# Substitutions in a nanobody designed against a MoaF-like protein

The target is an archaeal MoaF-like domain-containing protein.

Target sequence: MRDFVGTTFEHEWTEGAYTGVIYRVEFISDTMLRWTGIAGFAKGRSDIQKYTLQKINDTISQFSWLANDGLSVIITYNFVTMRSFGVISTKTEQHVLRGSLRKLNSQ

Starting nanobody, numbered sequentially along the chain: QVQLQESGGGLVQAGESLRLSCAASGGISSIFAMGWFRQAPGKEREFVASINVADGSTYAMDFVKGRFTISRDNSKNTLYLQMNSLKPEDTAVYYCAAAVSSGSSSSGIFPIYWGQGTQVTVSS

Co-folded model of the target and the binder:
Amino acid sequence: MRDFVGTTFEHEWTEGAYTGVIYRVEFISDTMLRWTGIAGFAKGRSDIQKYTLQKINDTISQFSWLANDGLSVIITYNFVTMRSFGVISTKTEQHVLRGSLRKLNSQ
Amino acid sequence: QVQLQESGGGLVQAGESLRLSCAASGGISSIFAMGWFRQAPGKEREFVASINVADGSTYAMDFVKGRFTISRDNSKNTLYLQMNSLKPEDTAVYYCAAAVSSGSSSSGIFPIYWGQGTQVTVSS
């Protein structure tokens, strides 16, 4: 769903290793997002992340990137159910996550 | 690269305290957050508490709030977890984790580096 660009979501992981971690995600474009840590591991920090978009259908999109030292991030949002699914992998670990979204006001 | 080494685990009785340590070395200037996770037998790893390296602010999950205190000694690049009033359900391997920021690509909200873990066992 392309209209998520320019929208900010509040995201909470509700299942998996990062349960209770909350951040905001602002989709700046279909290749760039800004995250802001609200609760948990990255609280108080914000940064811009380049990502790869894969539109699965009109309601489901996947966002992925590689980070330093081979961290792989794959996050899928369902914009109708407002649920998220994540797979976070390192060289030695894989974390499967589920979460929820809340749309914030667009700016 | 960042290396993390936990210590301070052990066997204690319910109600007792332990202090875990995590020494960070290597490319530590890029670390922006550190934290503790734990994994009990047969369960998924779960987040416990974190500290923002720049401003020192902390966050702890409700299930440990008031009992566990996270802190960091900036001069020694060492993260601590003070665990008070321990319960048998706190039995787990405790992992230190760090997130880094680099100019071209950042994990952002996800830790990249993990320690090997230290066992905490709380008997009733």

All structures and binding outcomes here are computational predictions rather than measurements.

## CDR3 near target Asp69 and Asp47

If the starting binder receives I112S and Y113R, it is predicted to bind much more strongly. In CDR3, Ile112 packs against target Leu71, whereas Ser112 hydrogen-bonds to target Asp69. Tyr113 already hydrogen-bonds to that aspartate, and Arg113 forms a salt bridge instead. A hydroxyl and a positive charge plausibly suit the carboxylate, although this candidate cannot separate their contributions. It becomes the working design.

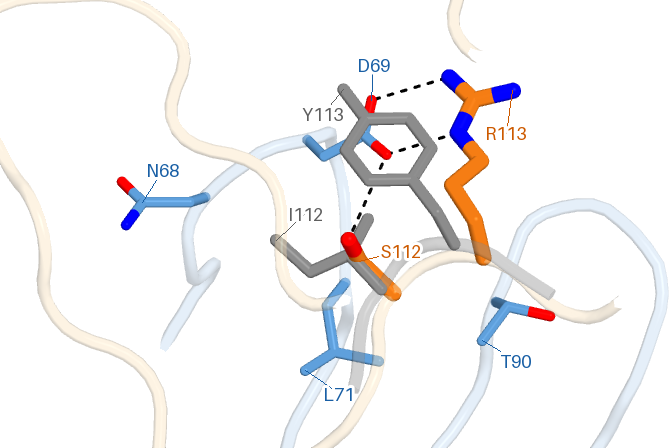
I112S and Y113R beside target Asn68, Asp69 and Leu71, with old side chains in gray, new ones in orange and target residues in blue. In every panel, a dashed line is a polar contact in that particular model; the description keeps to bonds found in a majority of the models.

Under S107G, predicted binding is essentially unaffected. Ser107 of CDR3 rests against target Trp35 and hydrogen-bonds to Asp47 and, through its backbone, Asn68. Glycine only grazes this surface, so the serine's contacts appear dispensable here. The working design retains Ser107.

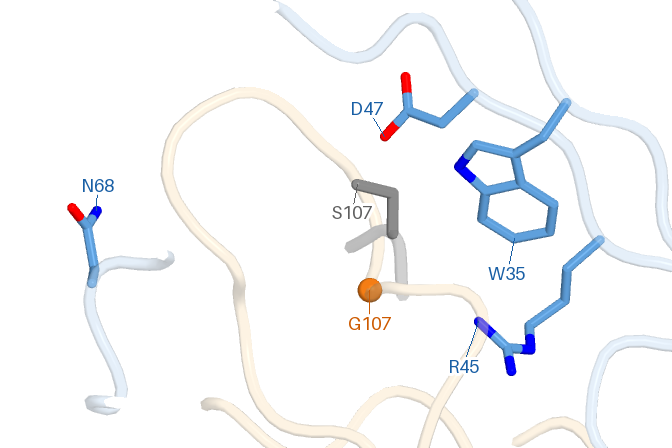
S107G with target Trp35, Arg45, Asp47 and Asn68.

S112D greatly weakens predicted binding. The hydrogen bond from Ser112 to target Asp69 gives way to two negative charges in close proximity. Their repulsion is the likely cause, and the serine stays.

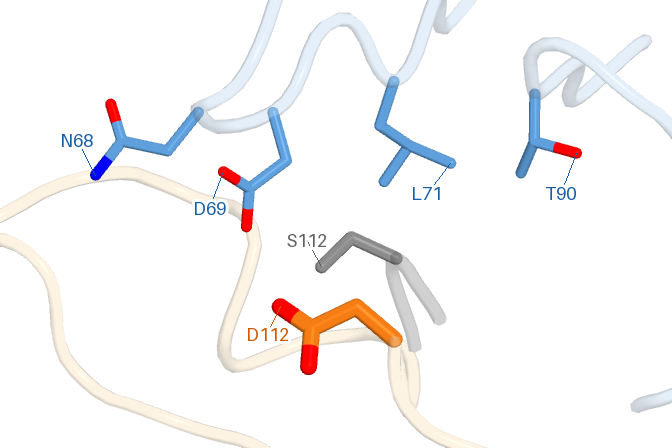
S112D with target Asn68, Asp69, Leu71 and Thr90.

## The surface around target Phe41 and Arg45

In the variant carrying A33L and G35D, modelled recognition of the target is much poorer than in the working design. Leu33 of CDR1 packs against target Arg45 as alanine does, and position 35 only brushes target Phe41 with either residue. These contacts do not explain the loss. Added bulk or a poorly solvated carboxylate could be responsible, and neither substitution is kept.

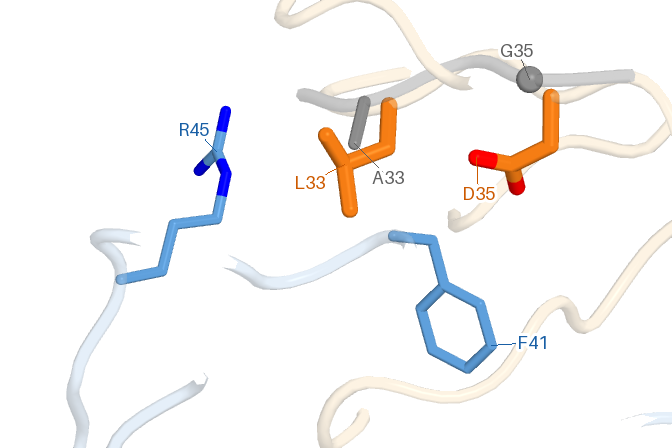
A33L and G35D with target Phe41 and Arg45.

The A99M form is predicted to grip the target less tightly. Both alanine and methionine at this CDR3 position pack against target Phe41, but binder Asn52 loses its hydrogen bonds to target Arg45 and the Lys43 backbone. The longer side chain may disturb the fit nearby, and Ala99 remains.

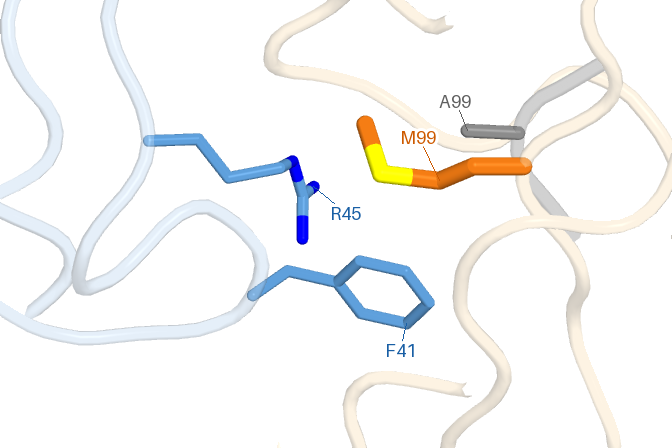
A99M with target Phe41 and Arg45.

## CDR3 near target Asn68 and Tyr18

If the working design is given S106Y, it is expected to bind less strongly. Serine and tyrosine alike make only marginal contact with target Asn68, so the ring adds no evident packing. Binder Asn52 again loses its hydrogen bonds, though nothing at position 106 shows why. The substitution is dropped.

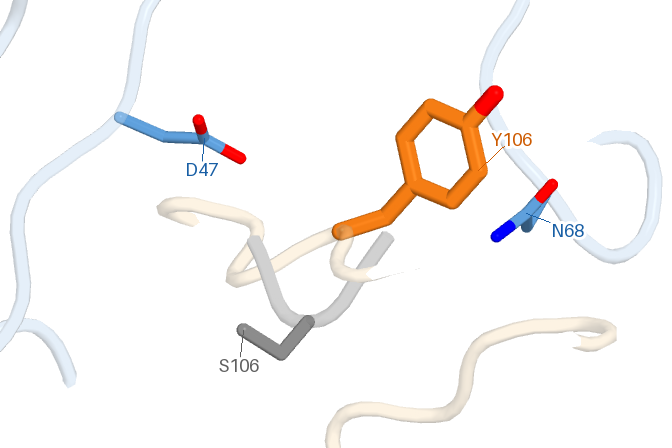
S106Y with target Asp47 and Asn68.

Under F110R, computed binding is much worse. Phe110 of CDR3 sits among target Trp13, Tyr18, Leu71, Val73 and Ile88. Arginine keeps only Tyr18 and Leu71, and the binder shifts on the target. This hydrophobic pocket probably suits an aromatic ring far better than a charge that must shed its water to enter. Phe110 is retained.

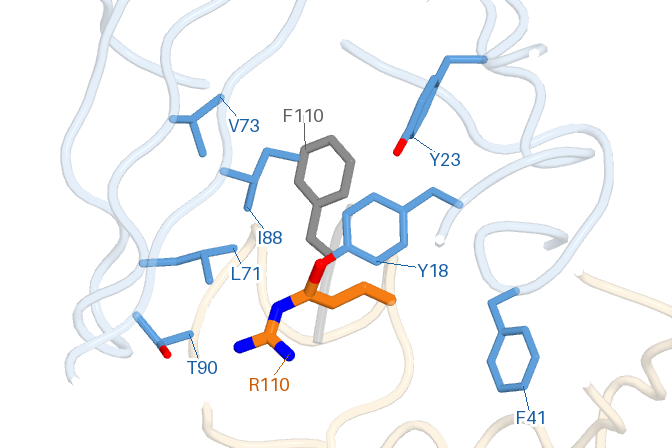
F110R with target Tyr18, Tyr23, Phe41, Leu71, Val73, Ile88 and Thr90.

## CDR2 near target Lys43

Y59F weakens predicted binding. Tyr59 lies against target Lys43, and phenylalanine reaches Ala39 and Gly40 as well, while the hydrogen bonds of binder Asn52 disappear. The hydroxyl has no identified partner, so the local contacts leave the preference unexplained. The working design keeps tyrosine.

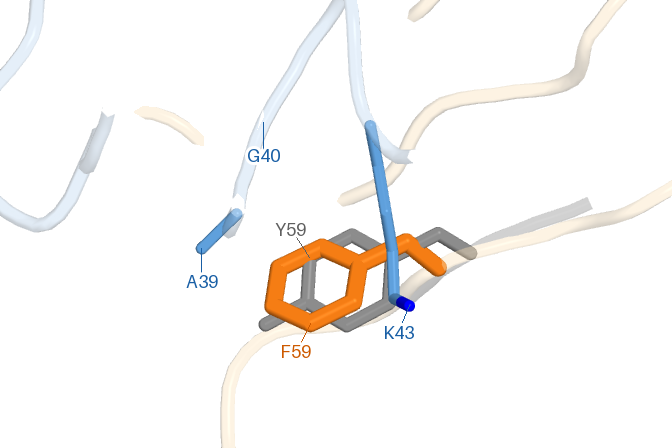
Y59F with target Ala39, Gly40 and Lys43.

## Along the CDR3 loop

In the variant combining S105G and S112I, predicted recognition is poorer than in the working design. Gly105 loses the serine's hydrogen bond to target Asn68, and Ile112 loses the one to Asp69. The binder settles differently, with the isoleucine against target Ala17, Tyr18 and Phe41. Either missing hydroxyl could matter, and both serines stay.

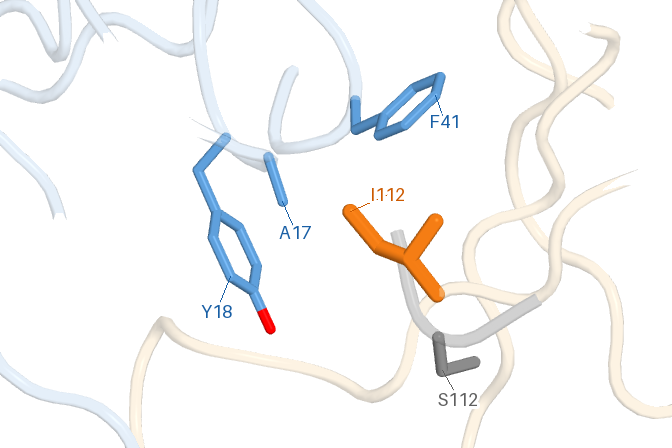
S112I with target Ala17, Tyr18 and Phe41, the old binder superimposed on the new pose.

The G108R form is expected to grip the target much less tightly. Arginine preserves the glycine's backbone hydrogen bond to target Arg45, and adds packing on Trp35 and a hydrogen bond to the Ser46 backbone. Elsewhere, binder Asn52 loses its hydrogen bonds. The loop may need glycine's small size or conformational freedom more than the added contacts, so Gly108 remains.

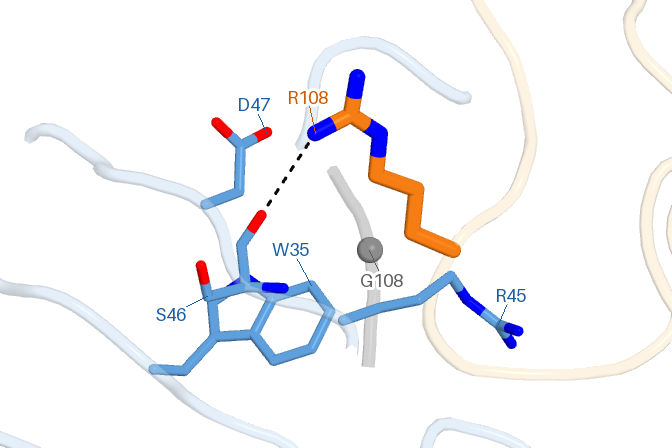
G108R with target Trp35, Arg45, Ser46 and Asp47.

If S106K is introduced, the binder is predicted to bind more strongly. Ser106 only skims target Asn68, and lysine has no persistent target contact at all. However, binder Phe32 and Val100 now engage Asn68, and Ala33 packs against target Phe41. Direct contacts do not explain why lysine helps where tyrosine does not, although a positive charge could complement nearby acidic residues. Lys106 joins the working design.

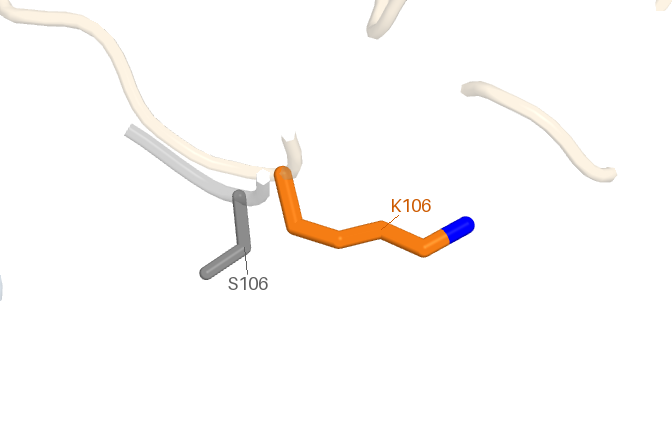
S106K, with no target residue close enough to be drawn.

Under R113Y, modelled binding is worse. Restoring tyrosine exchanges the salt bridge to target Asp69 for a hydrogen bond and packing. This candidate isolates position 113 and suggests that the charge pair is worthwhile even with the like-charged target Lys91 nearby. Arg113 stays.

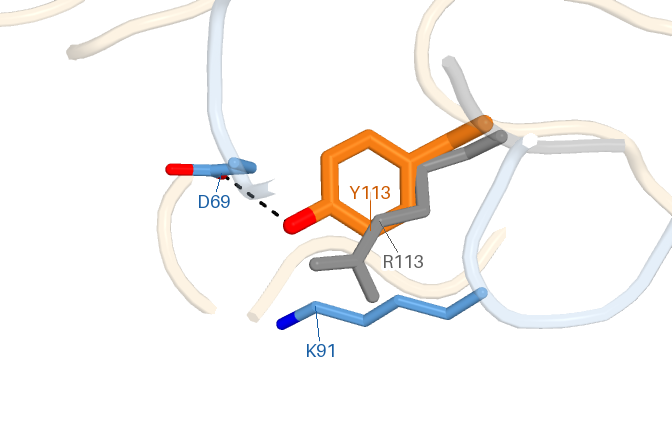
R113Y with target Asp69 and Lys91.

## CDR2 and CDR3 near target Phe41 and Trp35

Together, S50Y and K106S greatly weaken predicted binding. Ser50 of CDR2 packs against target Phe41, while tyrosine extends to Gly40 and Lys43. Ser106, replacing a lysine without a stable partner, makes only glancing contacts around target Asp47. The binding pose changes, and binder Asn52 leaves target Arg45. Crowding by the ring may compound the loss of the favorable lysine, and neither substitution is carried forward.

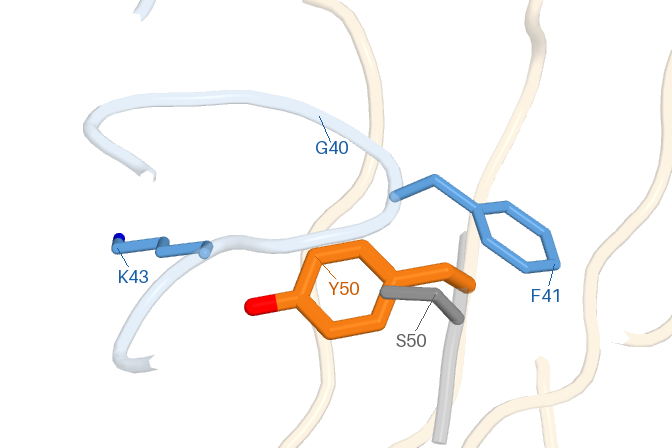
S50Y with target Gly40, Phe41 and Lys43.

In the I109P variant, predicted recognition is improved over the working design. Proline packs against target Tyr23 and Trp35, just as isoleucine does. Binder Phe32 moves from target Asn68 to Trp35 and gains a backbone hydrogen bond to Arg45, while framework Phe47 bonds backbone to backbone with target Ala17. Proline may hold CDR3 in a suitable shape while preserving hydrophobic contact. It enters the working design.

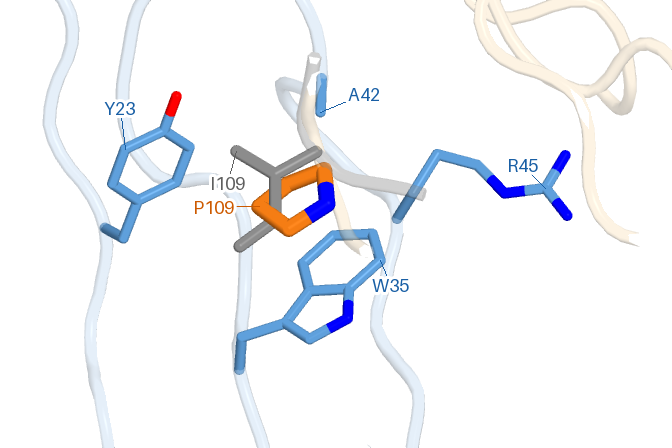
I109P with target Tyr23, Trp35, Ala42 and Arg45.

The form bearing M34V and S107I is predicted to grip the target much less tightly. Position 34 in CDR1 hardly reaches target Phe41 with either side chain. Ser107, now bonded through its backbone to target Trp65, gives way to an isoleucine that packs against Leu71 instead, and the recently gained Phe32 and Phe47 contacts vanish. Since glycine is tolerated at 107, bulk there is a plausible cause, but Val34 could also alter the nanobody's core. Both are set aside.

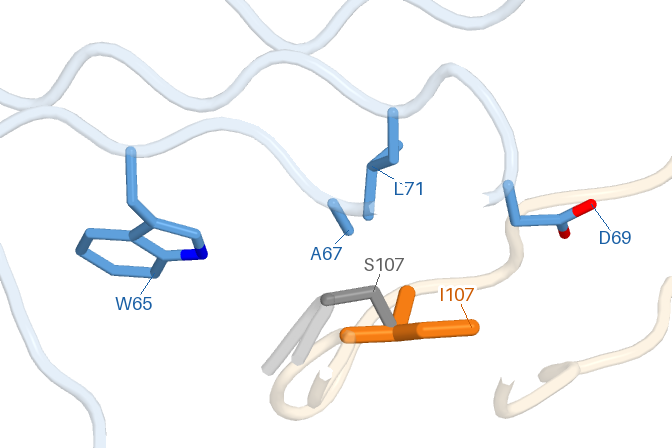
S107I with target Trp65, Ala67, Asp69 and Leu71.

If the binder takes Y59M and P109Y, it is expected to bind much less strongly. Met59 covers the same target residues as tyrosine, namely Ala39, Gly40 and Lys43. Tyr109 keeps the packing on target Tyr23 and Trp35, adds Trp65 and forms a backbone hydrogen bond to Tyr23, yet binder Phe32 loses Trp35 and its bond to Arg45. Removing proline's constraint may contribute, although the two effects cannot be separated. The working design is unchanged.

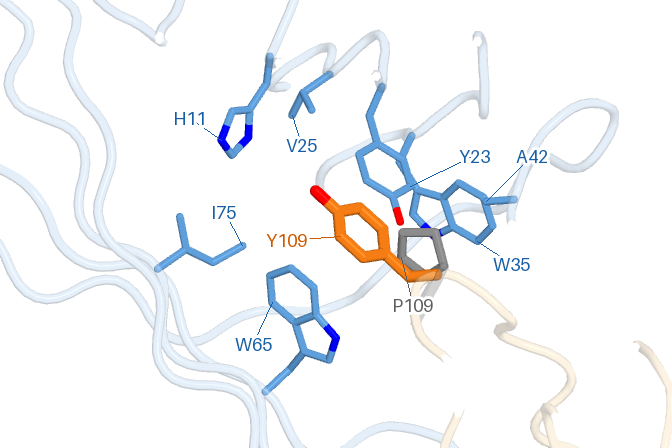
P109Y with target His11, Tyr23, Val25, Trp35, Ala42, Trp65 and Ile75.

## The final interface

The best design carries S106K, I109P, I112S and Y113R. It is predicted to bind much more strongly than the starting nanobody, through a confidently modelled interface.

Final sequence: QVQLQESGGGLVQAGESLRLSCAASGGISSIFAMGWFRQAPGKEREFVASINVADGSTYAMDFVKGRFTISRDNSKNTLYLQMNSLKPEDTAVYYCAAAVSSGSSKSGPFPSRWGQGTQVTVSS

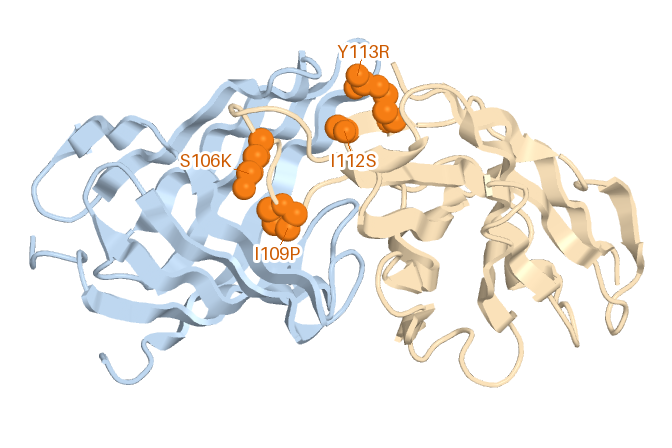
The final complex, with the target in pale blue, the binder in pale orange and the side chains that differ from the start as orange spheres.

The predictions favor a hydrophobic center in CDR3. Binder Phe110 places its ring in a pocket that includes target Tyr18, Val73 and Ile88, and the compact Pro109 lies against Tyr23 and Trp35. Binder Phe37, Phe47 and Pro111 surround target Phe41, together with the small Ala33, Ser50 and Ala99. In CDR2, Tyr59 is preferred to phenylalanine beside target Lys43, and the hydrogen bond from Asn52 to target Arg45 is often absent in candidates predicted to be weaker.

Around this center, the models favor polar and positive side chains facing the target's aspartates. Ser112 hydrogen-bonds to Asp69, and arginine is preferred at 113, although in the final model it bonds to the Asp69 backbone rather than forming a salt bridge. Lys106, initially without a partner, now forms a salt bridge with target Asp47.

The predictions argue against a negative charge at 112, arginine at 108 or 110, methionine at 99 and tyrosine at 106. Larger residues at 33, 35, 50, 107 and 109 are also suspect, though each appears only alongside another substitution. On this target, additional contacts from a bigger side chain are no assurance of better predicted binding.